Q: The target is a phosphoribosyl-AMP cyclohydrolase from Pseudomonadota, and the binder is an antibody Fv.

Target: MPSATDIETDSIQWNEQGLVAAIAQDWQSGEVLMLAWMNREALQCTTAEQRAVYWSRSRGALWRKGENSGNVQRLKELRIDCDGDALLLKVEQIGGIACHTGRRHCFYRRLDGNRWVETDAVLRDPKDMYGESQGHGGNGGPQE

Starting design: VH: QVQLQQSGPDVVRPGVSVKISCKGSGYTFTQSGMHWVKQSHAKSLEWIGVIYPRINLIKYNQKFKGKAAITVDKSSSTAYLELARLTSEDSAIYYCASPLFFTSDIYWGQGTSVTVSS VL: DIVLTQSPATLSVTPGDSVSLSCRASQTVHQILHWYQQKSHESPRLLIKYADELESGIPSRFSGSGSGTDFTLSINSVETEDFGMYFCQQDLRSPYTFGAGTKLELK

Predicted structure:
Amino acid sequence: MPSATDIETDSIQWNEQGLVAAIAQDWQSGEVLMLAWMNREALQCTTAEQRAVYWSRSRGALWRKGENSGNVQRLKELRIDCDGDALLLKVEQIGGIACHTGRRHCFYRRLDGNRWVETDAVLRDPKDMYGESQGHGGNGGPQE
Amino acid sequence: QVQLQQSGPDVVRPGVSVKISCKGSGYTFTQSGMHWVKQSHAKSLEWIGVIYPRINLIKYNQKFKGKAAITVDKSSSTAYLELARLTSEDSAIYYCASPLFFTSDIYWGQGTSVTVSS
Amino acid sequence: DIVLTQSPATLSVTPGDSVSLSCRASQTVHQILHWYQQKSHESPRLLIKYADELESGIPSRFSGSGSGTDFTLSINSVETEDFGMYFCQQDLRSPYTFGAGTKLELK
């Protein structure tokens, strides 16, 4: 469903579910933090609210990044890739932690030979970010 | 330079409405949200709501639903706060404020005094 | 709604004193807590964002600390231009809310 916006969206190649990939990158360090998804509404909210809003595929709902954990992502710049099938969000990562595991970023496993090995420490216990009763179905970050 | 210029003070009778304006200049008006904040005589601050002009999204503090109406005129880069059925409890200073994209700065209007007297 | 409770309500000091102002949230706001200064007859002025980040142009005698529910604004060596009201504010969750303020005044 199209919405009234002055952001040009004809260049965006929405997939069959009406989604586009969204990569969050630290605006100063250049570190890639995470990959998530946006529908048209999530993109509109992100640019209007100046904080990253993703679409949770598993919940079928908007996901305001950091609303439960405090790890909000302030939008500093938005770019589209050459084919239009991915967005790059340059963000200020409040709290320094982008991943629901409590790690700096979600790309914390590196291929070493034939195995994926963990290379990044948990910096904050997920219980401290989400609370001990934060189970399934929360409006928080574990759904991509 | 960024400036938010509000309309002048109003002294009004109970039961009428007032409409406060906030004109933004020095930035792209439609790229930033415009917030409204009430400051009562006890110096306390209450967030009334926000309008995002690009997508015409309005969020209200539930306390002010039915009292406040936030609108915008994009062509004049002006936001409005209308207050209905005024009582003495509505006497306050009303501020507009806008956090701007990419600057991390928030700009405030100079405030508009509304005095409700019988 | 997230209630922010500031203490003390009034703090009377002599220039040169160092002071701390407290803000306590009714539920965690993590680090999404900001501090404003308001001098008499002026609009609020952002001092500290995200608990501890000093806003550009704000003197370094101001600092912030805390996370979760307990936050502190510190002023090292108060100057005469610092007298006025200080408010904490959260914008993690709508409705955004302010504390009732601490008045910093000359003893």

How does the antibody sit?

A: The structures and outcomes here are all computed, so real binding may differ. Numbering is sequential along each chain; H: and L: mark the antibody's heavy and light chains, and unprefixed residues are the target's.

CDR-H2 lies against the helix bearing Q44, A48 and E49, while CDR-H3 reaches Q50 and the stretch from R74 to E77. CDR-L1 and CDR-L3 cover E67 to V72, with CDR-L3 also holding R51. CDR-L2 faces the strand residues R74 and E92. This design is the initial baseline.

Q: The first candidate is H:I55V/L:R93W. H:I55 rests against Q44 and A48, while L:R93 hydrogen-bonds to N68 and the E67 backbone. Will the target be bound less tightly?

A: Yes, far less tightly, by prediction. No reliable pose emerges. Valine may cover the helix less well, or tryptophan may fail to replace arginine's hydrogen bonds.

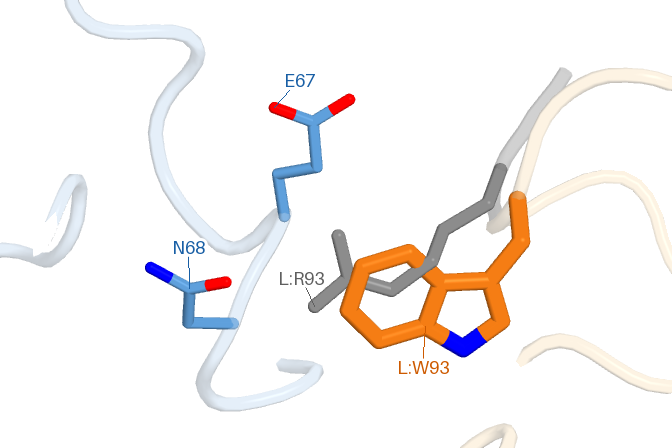
L:R93W near E67 and N68, laid onto the earlier pose, with the old side chain gray, the new one orange and target residues blue. The close-ups each come from a single predicted structure, whose polar contacts are dashed; some don't hold up in repeat predictions, and the text doesn't count them.

Q: In H:R54I/H:S104D, the CDR-H2 arginine touches D6 and I7, and the CDR-H3 serine hydrogen-bonds to R74. Which binds more tightly, candidate or baseline?

A: Neither; the predictions look equivalent. H:I54 meets A4, and H:D104 forms salt bridges with R74 and K76. The bridge from H:K59 to E49 disappears, so gains and losses may cancel. The baseline stays.

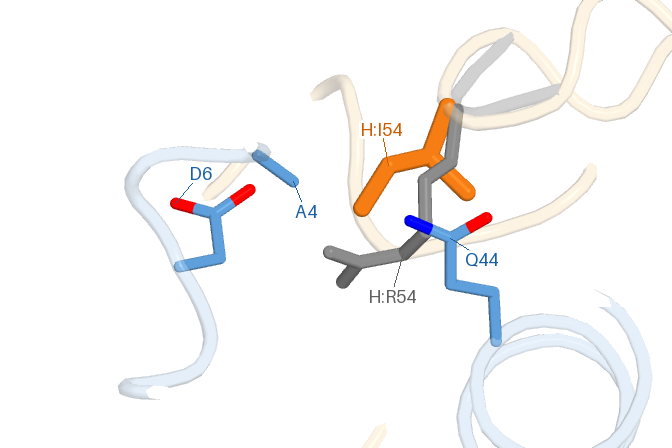
H:R54I with A4, D6 and Q44, the old binder laid onto the new pose.

Q: H:T30 in CDR-H1 grazes D6, and L:L92 in CDR-L3 leans on E67. How does H:T30A/L:L92Y affect the bound state?

A: It is predicted to be greatly destabilised, with no trustworthy placement. Since the threonine touches so little, crowding by tyrosine seems the likelier cause.

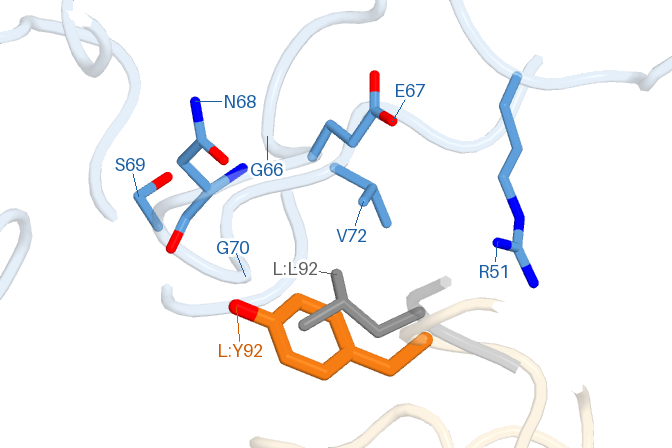
L:L92Y with R51, G66 to G70 and V72.

Q: H:Y52 lies on A48 and E49; L:Y50 lies on R74 and I94 and hydrogen-bonds to R74. Will H:Y52V/L:Y50M loosen binding?

A: Yes, severely, in the prediction, which finds no convincing pose. Each chain gives up a broad aromatic surface, and either loss could be responsible.

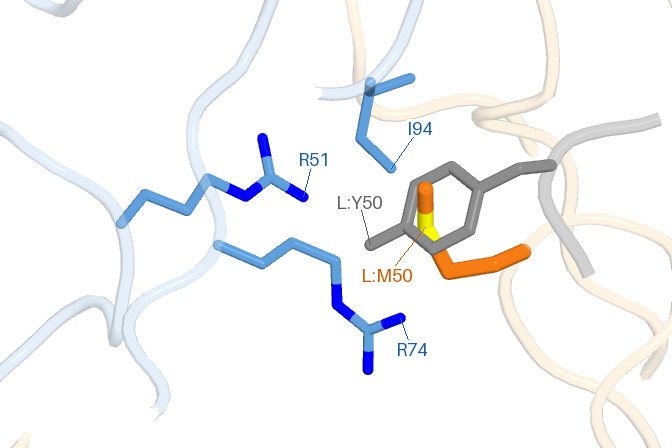
L:Y50M with R51, R74 and I94.

Q: H:I55S/L:L92F changes the isoleucine against Q44 and A48 and the leucine against E67. Does the candidate or the baseline bind more tightly?

A: The baseline, by a wide predicted margin. The candidate's position is uncertain. Serine offers the helix little nonpolar surface, and phenylalanine, like tyrosine, may be too bulky beside E67.

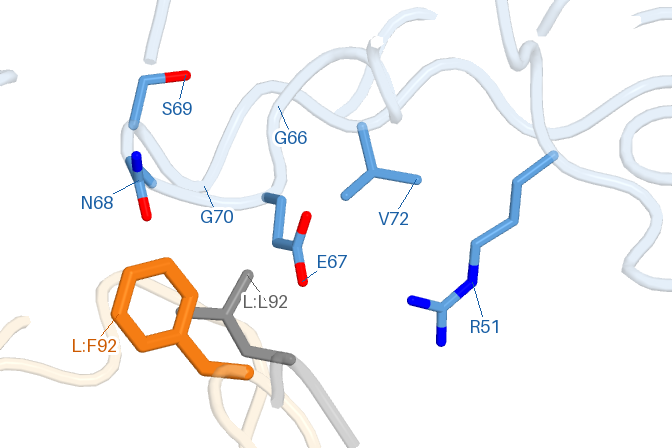
L:L92F with R51, G66 to G70 and V72.

Q: L:Q31 in CDR-L1 touches I94, and L:R93 holds E67 and N68. What does L:Q31N/L:R93L do to the bound state?

A: It is expected to be strongly destabilised, again without a dependable pose. Leucine cannot make arginine's side-chain hydrogen bonds, though the shorter asparagine could also contribute.

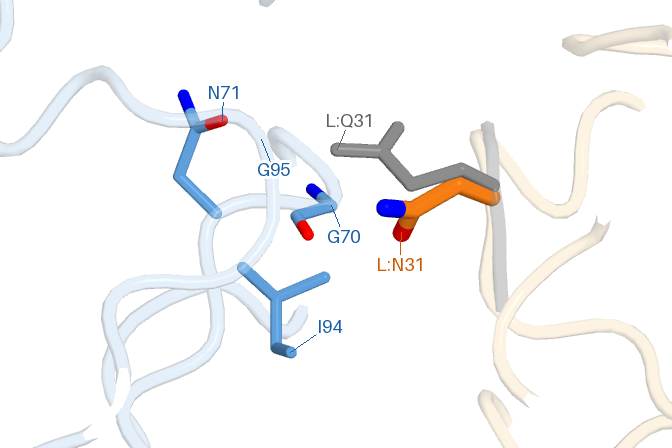
L:Q31N with G70, N71, I94 and G95, laid onto the earlier pose.

Q: H:I55T/L:R93I revisits the contacts with Q44 and A48 and with E67 and N68. Will the target be held less tightly?

A: Yes, much less tightly, as modelled, and no clear pose forms. Threonine keeps isoleucine's branching but is smaller and more polar, while isoleucine lacks arginine's reach and charge. Their effects cannot be separated.

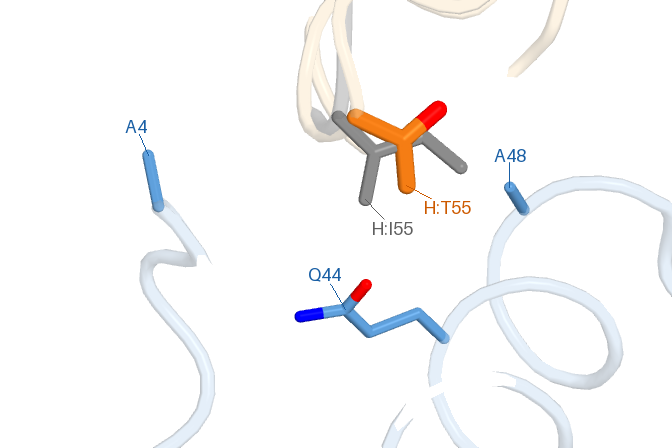
H:I55T with A4, Q44 and A48, laid onto the earlier pose.

Q: H:F102 in CDR-H3 lies against K76 and E77, and L:Y50 against R74 and I94. How does H:F102R/L:Y50D compare with the baseline?

A: Their predicted binding is about equal. H:R102 finds no lasting partner. L:D50 makes a salt bridge with R74 but sits near the negative E92, and L:D91 loses its bridge to R51. The new charge pair may make up for the missing rings. Neither edit is kept.

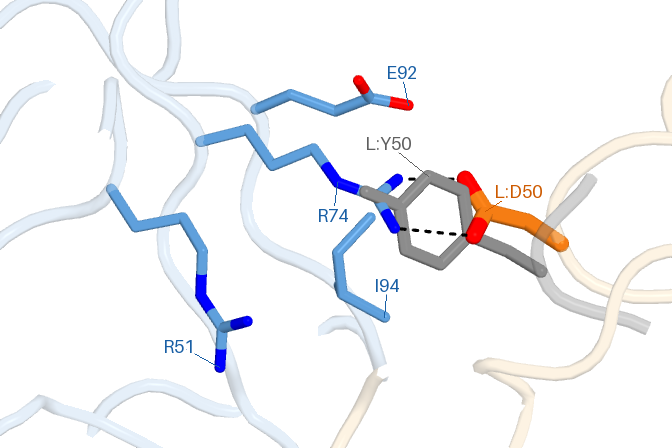
L:Y50D with R51, R74, E92 and I94.

Q: In CDR-L3, L:D91 holds R51 through a salt bridge and a backbone hydrogen bond, and L:L92 touches E67. What is the impact of L:D91S/L:L92I?

A: The modelled bound state is destabilised. L:I92 still touches E67, but L:S91 lets go of R51, and the packing of L:I32 on V72 and L:R93 on E67 is lost. Removing the acid may loosen this whole patch, although isoleucine's shape could matter too.

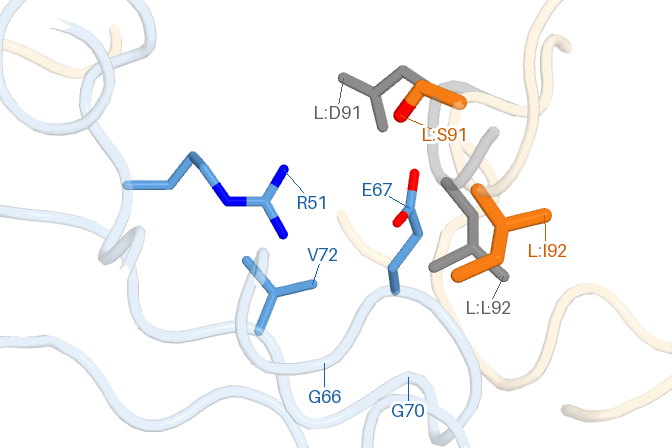
L:D91S/L:L92I with R51, G66, E67, G70 and V72.

Q: In CDR-L1, L:H30 hydrogen-bonds to the backbone of N68 and S69, and L:I32 touches V72. Will L:H30N/L:I32L weaken binding?

A: No, tighter binding is predicted. The pose shifts: L:N30 hydrogen-bonds to N71 and the G70 backbone, and L:L32 reaches both V72 and I94. L:L92 gains contact with G70 and a backbone hydrogen bond to R51, while L:R93 releases N68. The smaller amide and reshaped nonpolar side chain seem to fit this loop more closely. Both edits enter the baseline.

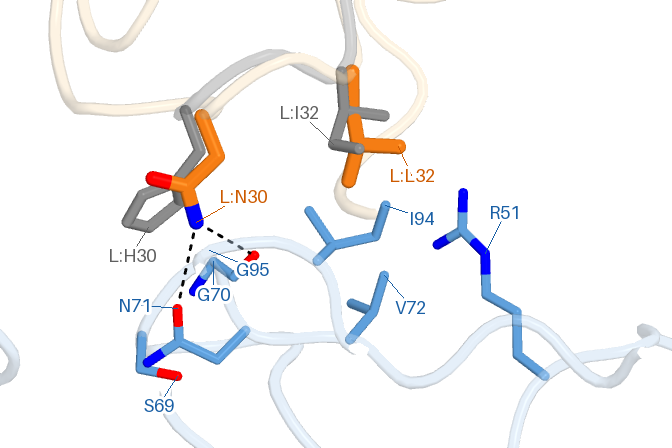
L:H30N/L:I32L with R51, S69 to V72, I94 and G95, the old binder laid onto the new pose.

Q: In this baseline, neither H:S104 nor L:E53 in CDR-L2 has a steady target contact. Which binds more tightly, H:S104D/L:E53R or the baseline?

A: The candidate, according to the prediction. H:D104 forms a salt bridge with R74, and L:R53 forms one with E92, despite lying near the positive R74. Matching both strand charges plausibly explains the gain. H:S104D brought no net benefit in its earlier pairing, so it may depend on context. Both edits are carried forward.

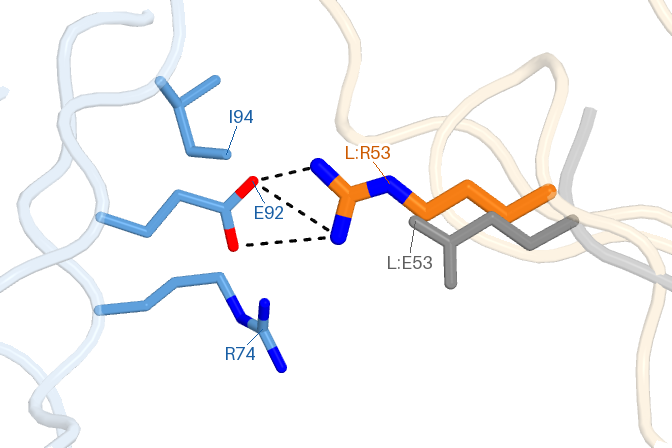
L:E53R with R74, E92 and I94.

Q: H:K59 pairs with E49, close to the positive R64, and L:R93 lies along E67, bonding to its backbone. How does the bound state respond to H:K59W/L:R93Y?

A: The prediction is a large destabilisation, with no credible pose. Rings replace two flexible, positive side chains facing glutamates, probably sacrificing both charge matching and fit.

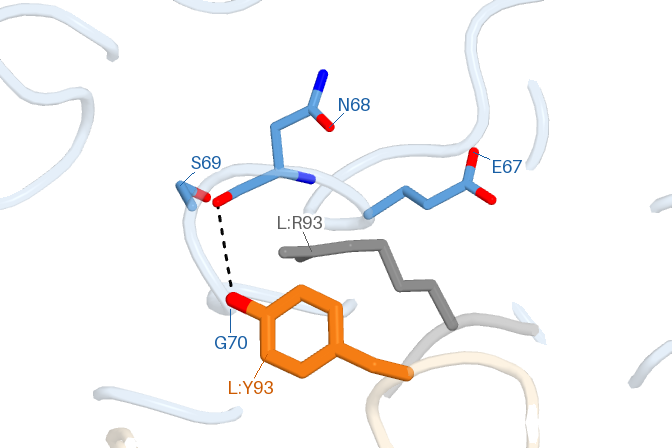
L:R93Y with E67 to G70.

Q: H:I106 in CDR-H3 has no stable target contact, and L:R53 pairs with E92 near R74. Will binding be weaker after H:I106V/L:R53K?

A: No, it is predicted to be about as tight. Neither new residue contacts the target steadily. Losing the E92 bridge along with the close approach to R74 may balance out, or that bridge may simply contribute little. The baseline stands.

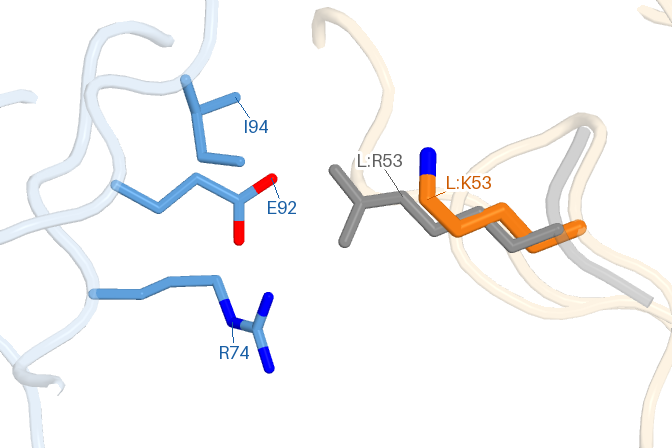
L:R53K with R74, E92 and I94.

Q: H:T30 now just brushes T5, and H:F102 has no consistent partner. Does H:T30S/H:F102L or the baseline bind more tightly?

A: Neither stands out in the prediction. H:S30 still brushes T5. H:L102 touches L75 and K76 and makes a backbone hydrogen bond to Q50, while H:D104 adds a bridge to K76. The contacts do not explain the lack of improvement, and the edits are set aside.

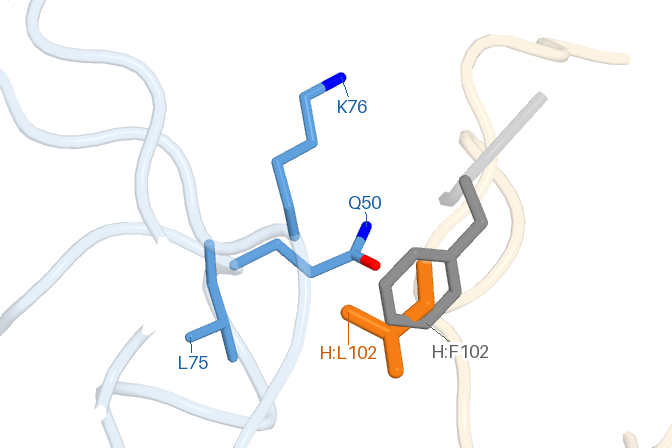
H:F102L with Q50, L75 and K76.

Q: L:Y50 rests on R74 and hydrogen-bonds to it, while L:D91 holds R51. How would you characterise the effect of L:Y50N/L:D91E?

A: The computed bound state is less stable. L:N50 keeps a hydrogen bond to R74 but loses the packing. L:E91 keeps its backbone bond to R51, yet its salt bridge switches to R74, and H:D104 loses its own. The longer acid may be competing for that arginine.

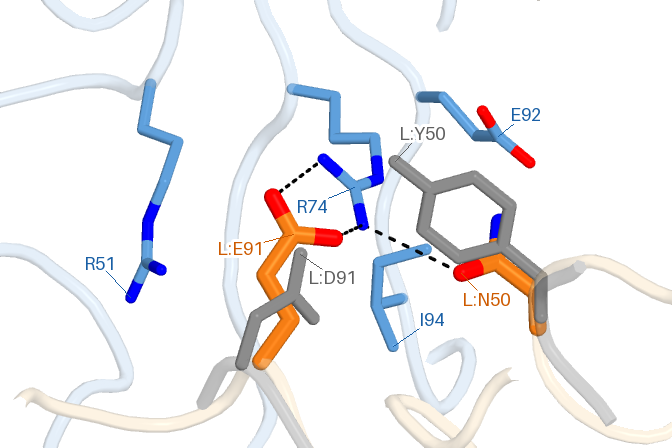
L:Y50N/L:D91E with R51, R74, E92 and I94.

Q: L:N30 touches G70 and hydrogen-bonds to N71, and L:L32 covers G70 and V72. Will restoring the starting residues with L:N30H/L:L32I loosen binding?

A: Yes, looser binding is predicted. L:I32 keeps the same partners, but L:H30 returns to the N68 and S69 backbone, and L:L92 loses its contacts with R51 and G70. This suggests that the asparagine and leucine pair helps seat CDR-L3 too.

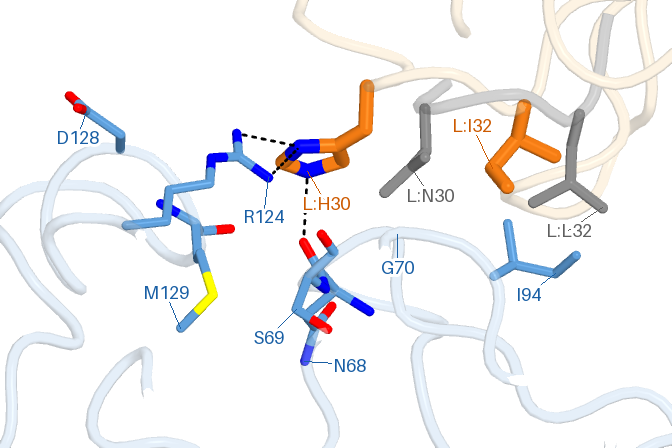
L:N30H/L:L32I with N68 to G70, I94, R124, D128 and M129.

Q: Which design is best overall?

A: The one carrying H:S104D/L:H30N/L:I32L/L:E53R. It is predicted to bind far better than the start, with moderate confidence in its interface.

Final design: VH: QVQLQQSGPDVVRPGVSVKISCKGSGYTFTQSGMHWVKQSHAKSLEWIGVIYPRINLIKYNQKFKGKAAITVDKSSSTAYLELARLTSEDSAIYYCASPLFFTDDIYWGQGTSVTVSS VL: DIVLTQSPATLSVTPGDSVSLSCRASQTVNQLLHWYQQKSHESPRLLIKYADRLESGIPSRFSGSGSGTDFTLSINSVETEDFGMYFCQQDLRSPYTFGAGTKLELK

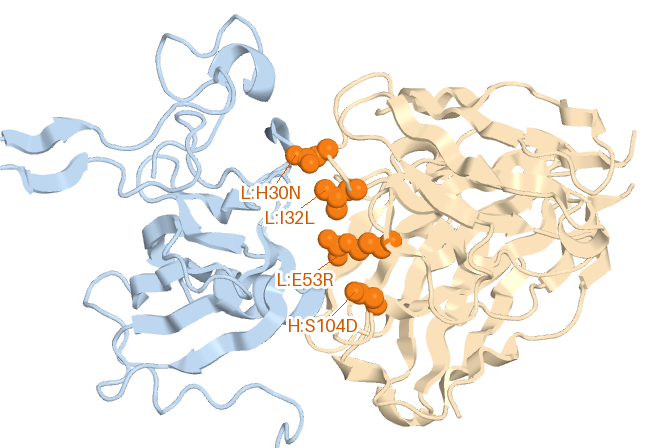
The whole final complex, with the target pale blue, the binder pale orange and side chains that differ from the start as orange spheres.

Q: What does this target want from a binder?

A: The predictions favor a small amide at L:30 with leucine at L:32 against G70 to V72. On the strands, they favor aspartate at H:104 for R74 together with a positive residue at L:53, where arginine and lysine look comparable. They also favor keeping the short acid L:D91 for R51, and either tyrosine or possibly aspartate at L:50 for R74.

Elsewhere, the favored design keeps H:Y52 and H:I55 against the A48 helix, H:K59 opposite E49, and L:L92 and L:R93 beside E67. H:30, H:54, H:102 and H:106 appear more tolerant. The predictions argue against smaller residues at H:55, aromatic rings at L:92, uncharged replacements at L:93, and serine or glutamate at L:91. Because every edit comes paired with another, these single-position preferences remain inferences.